Nanobody mutations against a baseplate protein

The starting design is a 116-residue nanobody (VHH) modelled across a helix and neighbouring strands of its target, a baseplate protein. All structures and binding effects described here are predicted by computation, and none is measured.

Target sequence: MSEYEEDVKDAIWIVLSTAKGERVMRPDFGCGISDFVFAYINTSTLTLIESTVREALTRWEPRIDLMAVKVSTEQISEGKLSISIDYRVRRTNNQFNLVYPFYLTEGE

Starting design: QVQLQESGGGLVQPGGSLRLSCAASGDTFSIYRDGWYRQSPGKQRELVATIFDGIATSHVYSVKGRFTISRENAKNAWYLQMNSLKPEDTGVYYCHARDLSRRRSWGQGTQVTVSS

Predicted structure:
């Protein structure tokens, strides 16, 4: 049970941290969130980020039900968005929250 | 191999706070996932919180907003800040690490008791 949920969490992390085109054998795999680096942040941009994450996880992680995807701007002054994902593992019916940090500048 | 040592457990009243610490030593460079499990009396050990590569975090939903995992990379240590504790949080808490070879390391466990 817990090992299965660990594997699901690992897969979610991999989907979110993999840019589309990064995998030669599966170029559509991953998440398009890197397209928002340097983006101007407003309501439209936040909605697009949420939709991008939701689309990627719906497509690439079928073992979960997505309950919510929310973007927090509490640390926007530090150049950081926090993407909060609430999900339920279908097989175990257990619910989790995952927070993925996204930096608006790549530190280059 | 990696050796893990927990600290910070104890007895606390409902609504109280505790901070659990895990110190890692040994071959720590390959650790990419760190976490906390707990085992309540009569139940199986369950995953409570995870931190990935020092960056992304996850928590079982029942502790969302109450527990926060964090990591100090320079110290090879990670923490579980436990606020608004409830009797159902009572159990033995184990720190856990997984390396790139998928090997698992466990601490000895620290008792957390939430009782009036």
């Amino acid at each position: 049970m817990s090992e299965y949920e660990e594997d699901v969490k690992d897969a979610i992390w991999i989907v979110l941290s993999t840019a589309k085109g990064e995998r030669v054998m599966r170029p559509d795999f991953g998440c398009g969130i890197s397209d928002f680096v340097f983006a101007y942040i407003n309501t439209s941009t936040l909605t697009l980020i949420e939709s991008t994450v939701r689309e990627a996880l719906t497509r690439w992680e079928p073992r979960i039900d997505l309950m919510a995807v929310k973007v927090s701007t509490e640390q926007i002054s530090e150049g950081k968005l926090s993407i909060s994902i609430d999900y339920r593992v279908r097989r175990t019916n257990n619910q989790f929250n995952l927070v993925y940090p996204f930096y608006l500048t790549e530190g280059e | 191999q990696v050796q893990l040592q927990e600290s910070g457990g104890g007895l606390v009243q409902p609504g109280g706070s505790l901070r659990l610490s895990c110190a890692a030593s040994g071959d720590t460079f390959s650790i990419y996932r760190d976490g906390w499990y707990r085992q309540s009396p009569g139940k199986q050990r369950e995953l409570v919180a995870t931190i990935f590569d020092g960056i992304a975090t996850s928590h079982v939903y029942s502790v969302k907003g109450r527990f926060t995992i964090s990591r100090e990379n320079a110290k090879n240590a990670w923490y579980l800040q436990m606020n608004s504790l409830k009797p159902e949080d009572t159990g033995v808490y184990y720190c856990h690490a997984r390396d790139l070879s998928r090997r698992r390391s466990w601490g000895q466990g620290t008792q957390v008791t939430v009782s009036s």

Numbering is sequential along each chain, with no antibody scheme applied. The binder's CDR2 and adjoining framework run alongside a target strand, with binder T57, H59 and Y61 making backbone hydrogen bonds to target V99, N97 and Q95. Binder F52 rests on K9 and W13 of the target helix. The helix also carries the acidic E3, E6, D7 and D10, which form salt bridges with the binder's R33 in CDR1 and R98, R102 and R104 in CDR3.

Each variant is made from the working design, the best so far, and compared with it. All mutations are in the binder.

1. Y to F at position 32, in CDR1, lowers predicted affinity. Either ring only grazes the target's D10, so removing the hydroxyl changes little locally. Farther away, binder R104 loses its salt bridge to target E3. The effect may be indirect, since the contacts at position 32 do not explain it.

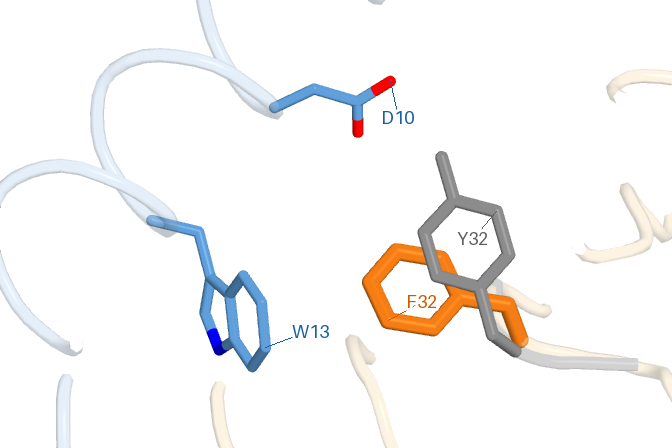
Y to F at position 32 near target D10 and W13, with the old side chain gray, the new one orange and target residues blue, as in the other close-ups. In every panel, a dashed line is a polar contact in that particular model; the description keeps to bonds found in a majority of the models.

2. T to V at position 57, in CDR2, gives a predicted loss. The backbone hydrogen bond to the target's V99 survives. Valine has nearly the shape of threonine but a methyl in place of the hydroxyl, so the polar group may matter here, though no contact change shows why.

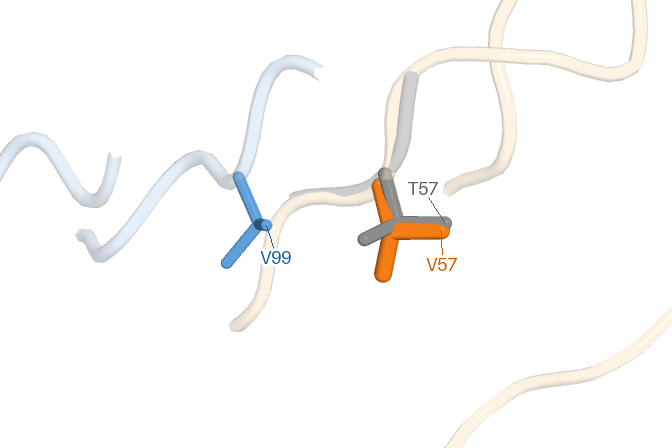
T to V at position 57, beside target V99.

3. With F to A at position 52, in CDR2, predicted affinity falls sharply. The phenylalanine lies against the target's K9 and W13, whereas the alanine variant cannot be placed reliably on the target. A methyl group probably leaves too much of that space empty.

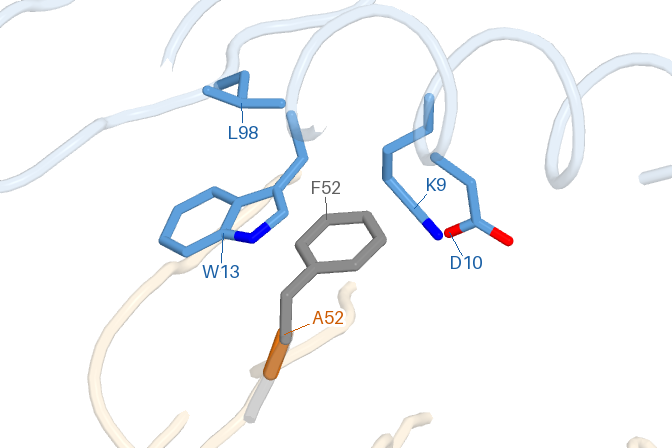
F to A at position 52, with target K9, D10, W13 and L98.

4. R to K at position 102, in CDR3, leaves predicted affinity about level. The arginine's salt bridge to target D7 disappears, and the lysine finds no lasting partner. Binder S58 meanwhile gains a hydrogen bond to the backbone of target N97. Either the bridge is worth little or the new bond offsets it, and the working design keeps arginine.

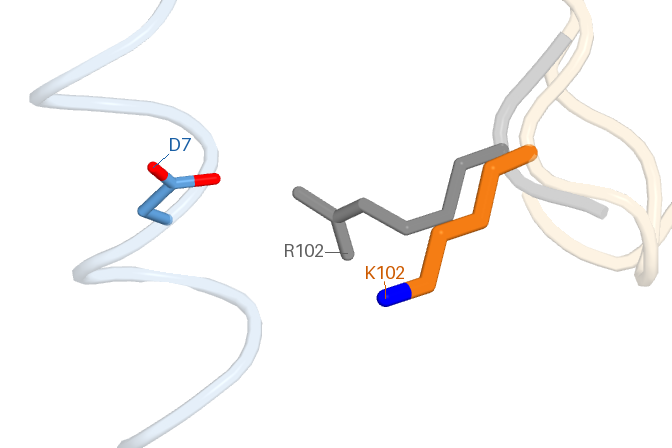
R to K at position 102, near target D7.

5. R to D at position 98, in CDR3, brings a predicted loss. Salt bridges to the target's E6 and D7 give way to a negative charge close to E6, which probably repels it. Binder R33 also loses its hydrogen bond to the backbone of target E6, and binder R104 its bridge to target E3.

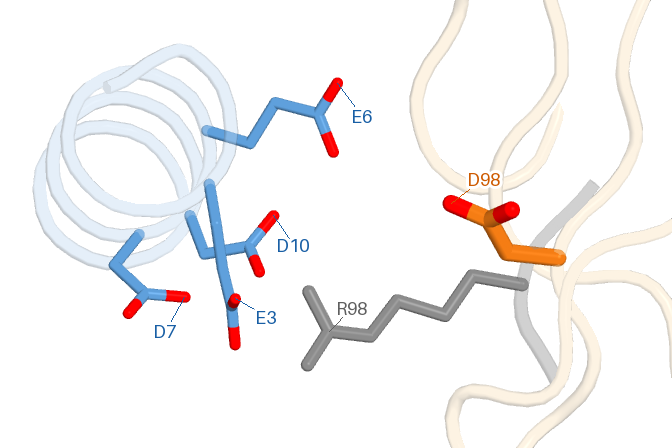
R to D at position 98, facing target E3, E6, D7 and D10.

6. Predicted affinity falls with A to L at position 56, in CDR2. Alanine touches the target's Y100, and leucine reaches W13 and L98 as well. Binder Y61 picks up target M67, while binder Y37 stops packing against target E6. The added contact does not pay off, perhaps because the larger side chain nudges the binder out of place.

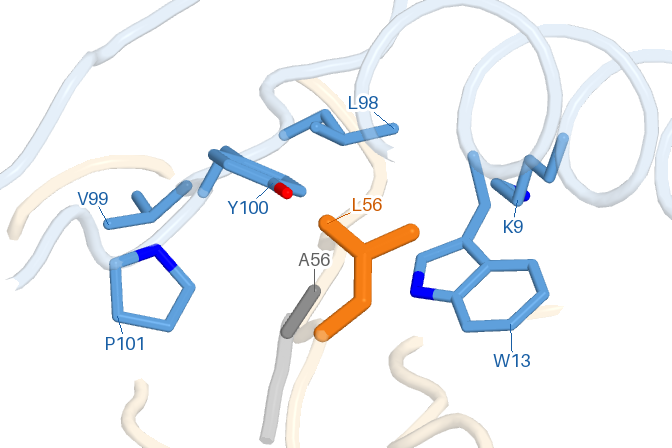
A to L at position 56, among target W13, L98, V99 and Y100.

7. R to N at position 98 results in a predicted loss. The short, neutral asparagine only brushes the target's E6 and cannot replace the salt bridges to E6 and D7. Binder A56 also leaves target Y100. Since a neutral residue falls short as well as an acidic one, the position seems to need positive charge.

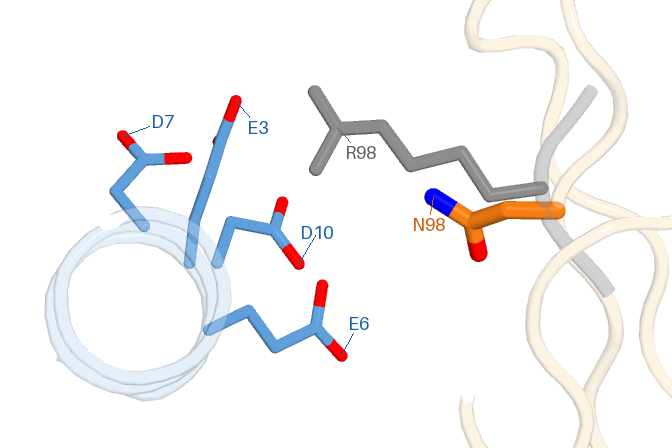
R to N at position 98, with target E3, E6, D7 and D10.

8. After F to L at position 52, predicted affinity falls, though less steeply than with alanine. Leucine keeps the contact with target W13 but not with K9. Binder R98 gains a salt bridge to target E3, and binder A56 loses target Y100. A branched hydrophobic side chain appears to do only part of the ring's job.

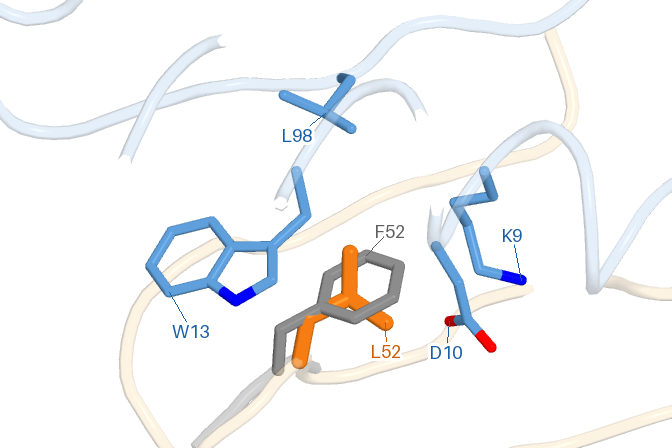
F to L at position 52, beside target K9, D10, W13 and L98.

9. Predicted affinity drops with R to H at position 104, in CDR3. Arginine lies against the target's E3 and forms salt bridges with E3 and E6, while histidine scarcely reaches either. Being shorter and mostly uncharged at neutral pH, it is probably a poor partner for these acids.

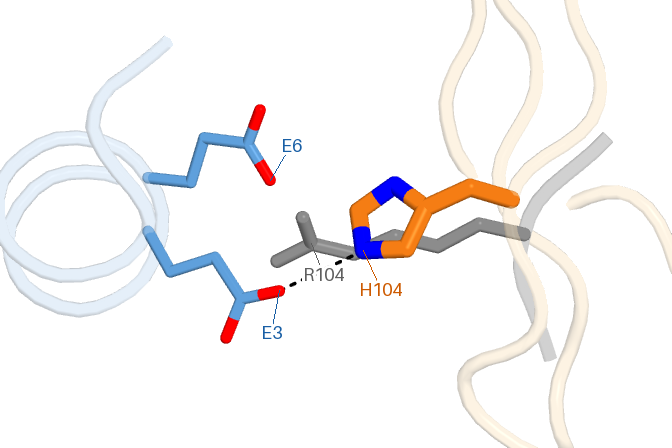
R to H at position 104, near target E3 and E6.

10. Y to H at position 32 raises predicted affinity. Tyrosine grazes the target's D10, and histidine has no persistent target contact at all. Binder F52 now reaches target L98, while binder R33 loses its packing, hydrogen bond and salt bridge with target E6. As with phenylalanine, any effect is probably indirect, and the contacts offer no clear cause. H32 enters the working design.

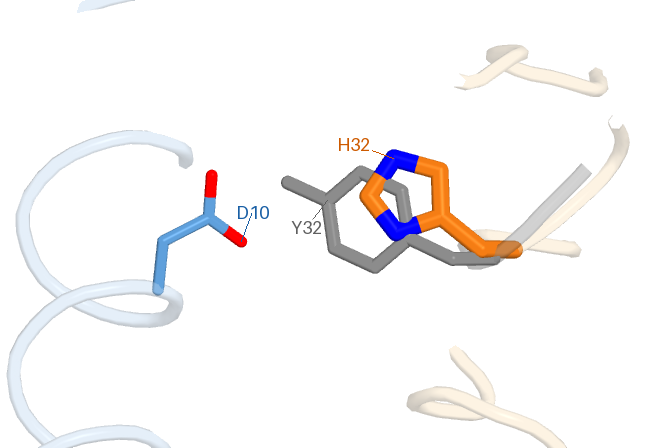
Y to H at position 32, near target D10.

11. R to F at position 33, in CDR1, together with S to L at position 58, in CDR2, gives a predicted gain. Position 33 trades a salt bridge with target D10 for a light touch. Position 58 shifts from the target's K9 and L98 to its Y87, F96 and L98, a hydrophobic patch that should suit leucine. Binder L47 and Y61 gain target M1 and M67 respectively, while binder Y37 loses its hydrogen bond to target E6 and binder D53 leaves target W13. The two mutations' shares cannot be separated, and both are carried forward.

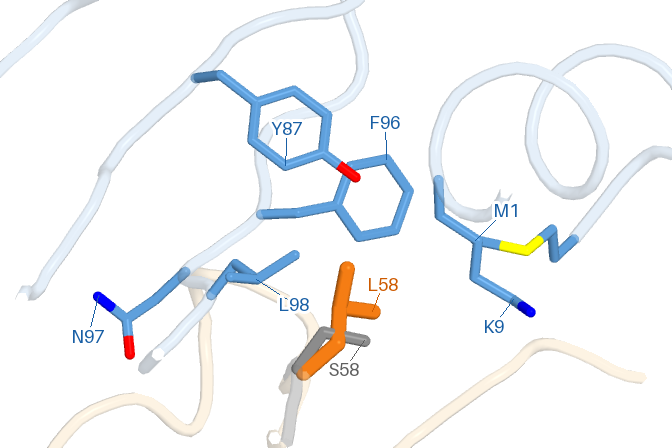
S to L at position 58, with target K9, Y87, F96 and L98.

12. Combining T to V at position 57 with L to Y at position 58 causes a large predicted loss. Valine again keeps the backbone bond to target V99. Tyrosine hydrogen-bonds to the backbone of target K9 and lies against K9 and L98, but gives up leucine's contacts with Y87 and F96. Binder F52 loses target K9 and L98, while binder L47 gains target F96. The tyrosine may crowd its neighbours, but V57 already carried a predicted cost alone, so the blame is uncertain.

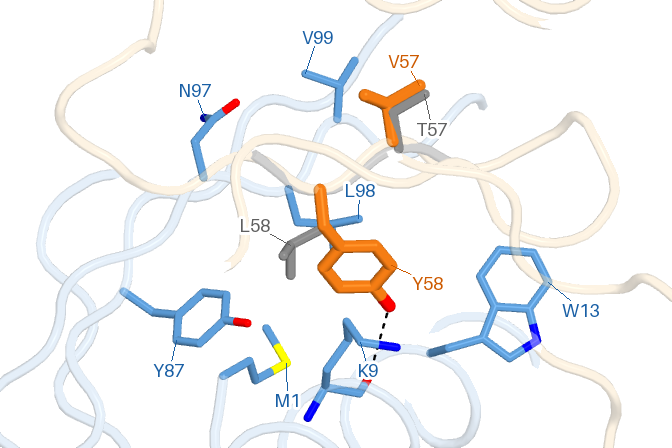
L to Y at position 58 and T to V at position 57, with target K9, Y87, L98 and V99.

13. A to P at position 56 sends predicted affinity steeply down. In the working design, alanine sits against target W13 and Y100, whereas proline only skims V99. Binder F52 comes away from target K9 and W13, and the framework resettles, with binder Y37 gaining target S2 and E6 and binder L47 exchanging target M1 for F96. Proline's constrained backbone may distort CDR2 just before the paired strand.

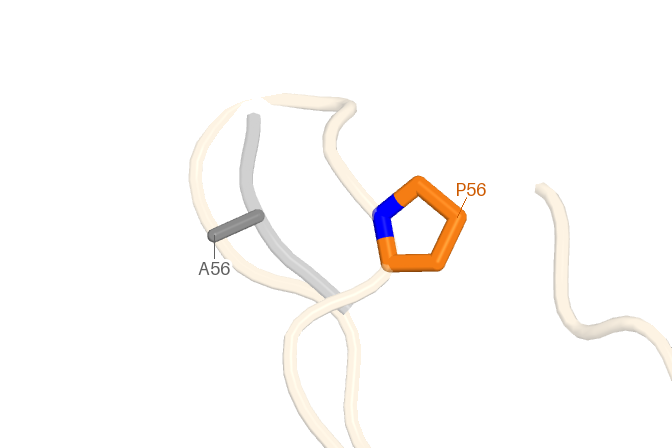
A to P at position 56, with the old binder laid onto the new pose and no target residue close enough to draw.

14. I to H at position 55, in CDR2, plus L to D at position 58 produces a large predicted loss. The isoleucine lies against target W13 and P101, and the leucine against target Y87, F96 and L98. With both replaced, no dependable model of the complex emerges. A carboxylate in the hydrophobic patch is a plausible cause, though neither mutation is tested alone.

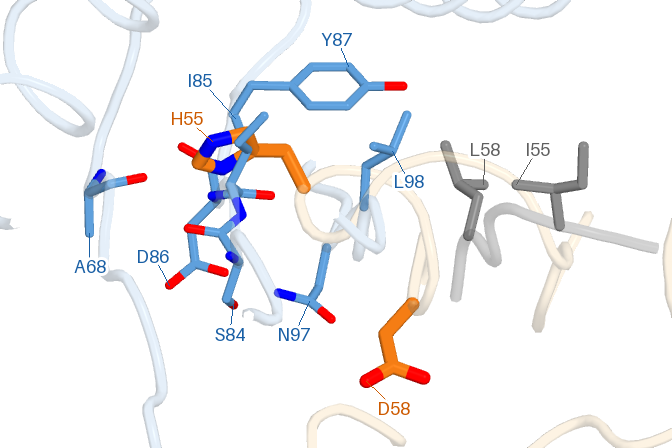
L to D at position 58 and I to H at position 55, laid onto the earlier design's pose, with target D86, Y87, N97 and L98.

15. With F to W at position 52, predicted affinity is essentially unchanged. Tryptophan covers the same target residues, K9, W13 and L98, although binder I55 loses contact with target W13. Together with the alanine and leucine variants, this suggests that an aromatic ring suits the site and extra size adds nothing. Phenylalanine stays.

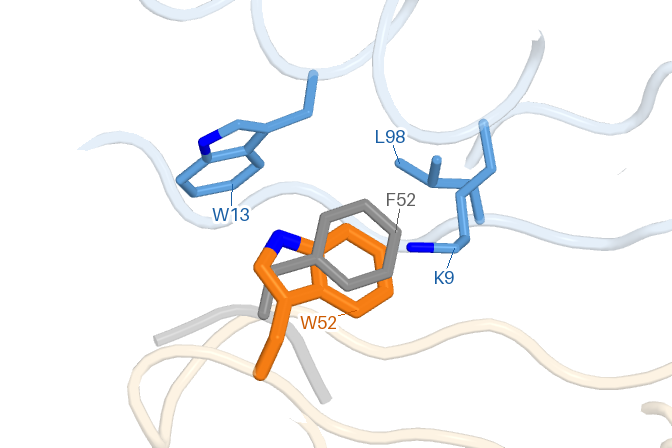
F to W at position 52, against target K9, W13 and L98.

16. For I to K at position 55 with L to N at position 58, the predicted loss is large. Polar side chains replace the hydrophobic ones facing target W13 and P101 and target Y87, F96 and L98, and the binder's placement becomes uncertain. Burying polar groups there may be costly, but the pair does not show which position is responsible.

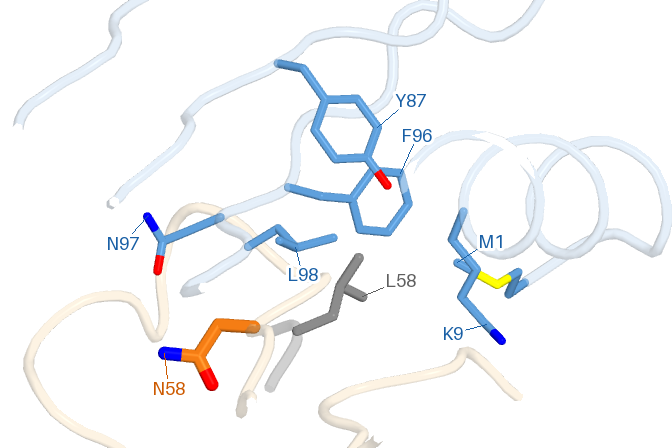
L to N at position 58, laid onto the earlier design's pose, with target K9, Y87, F96 and L98.

17. I to T at position 55 makes no clear difference to predicted affinity. Threonine only brushes the target's W13 and P101, which isoleucine contacts fully. Binder A56 loses target W13 and binder Y61 loses target M67, while binder Y37 regains its hydrogen bond to target E6. This tolerance points toward position 58 in variants 14 and 16, although histidine or lysine at 55 could behave differently. Isoleucine is retained.

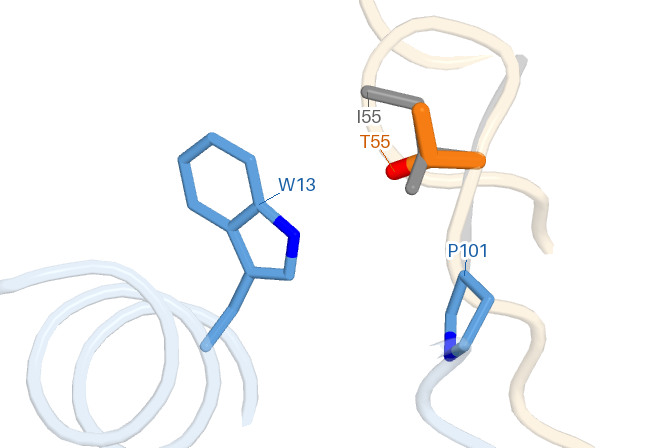
I to T at position 55, beside target W13 and P101.

18. Predicted affinity rises with R to K at position 98. In the working design, arginine lies against the target's E6 and bridges to E6 and D10, but also comes close to the target's positive K9. Lysine keeps the favorable contacts without that close approach, which may explain the gain. Binder F33 settles onto target D10, binder Y37 hydrogen-bonds to target E6, and binder L47 moves from target M1 to F96. Binder Y61 loses target M67, and binder R102 its bridge to target D7. K98 is kept.

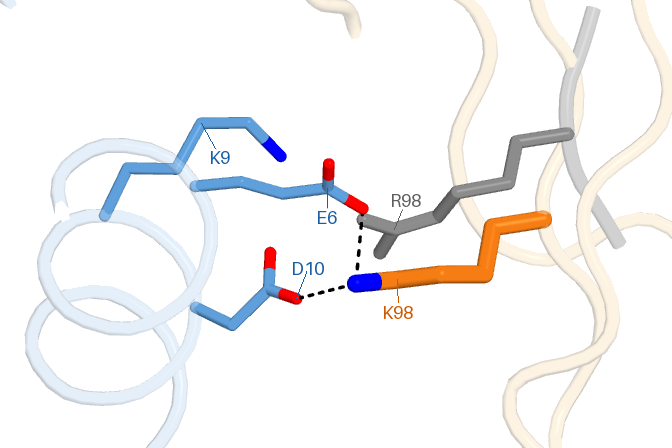
R to K at position 98, with target E6, K9 and D10.

The best design overall is variant 18, which carries H32, F33, L58 and K98. It shows a large predicted gain over the starting design, and its interface is modelled with confidence.

Final design: QVQLQESGGGLVQPGGSLRLSCAASGDTFSIHFDGWYRQSPGKQRELVATIFDGIATLHVYSVKGRFTISRENAKNAWYLQMNSLKPEDTGVYYCHAKDLSRRRSWGQGTQVTVSS

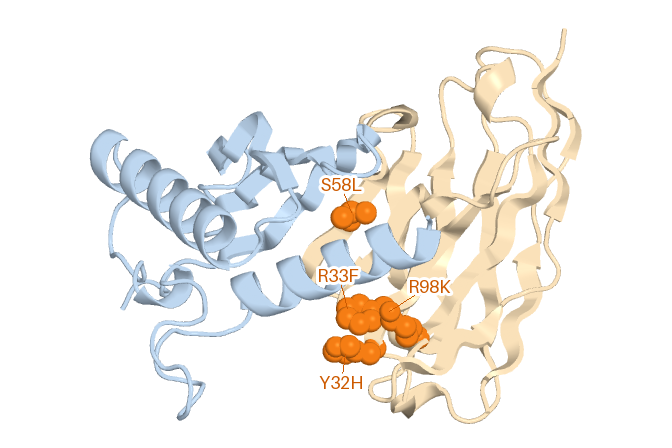
The whole final complex, with the target pale blue, the binder pale orange and side chains that differ from the start as orange spheres.

The predictions favor a binder that pairs its backbone with the target's Q95, N97 and V99 and sets nonpolar side chains between that strand and the helix. Binder position 52 does best with an aromatic ring against target K9, W13 and L98, and smaller side chains there bring predicted losses. Leucine at binder position 58 suits the target's Y87, F96 and L98. Its support comes only from paired mutations, as does the case against tyrosine, aspartate and asparagine there. Nearby in the binder, alanine is preferred to leucine or proline at 56, and threonine to valine at 57, while 55 accepts isoleucine or threonine.

On the acidic part of the target helix, the predictions favor long, positive side chains. Lysine at binder position 98 pairs with target E6 and D10 while avoiding K9, and arginine at binder position 104 pairs with target E6. Aspartate or asparagine at 98 and histidine at 104 are best avoided. Not every salt bridge appears necessary, since the final design does without those first made by binder R33 and R102. Histidine is favored at binder position 32, for reasons the contacts leave open.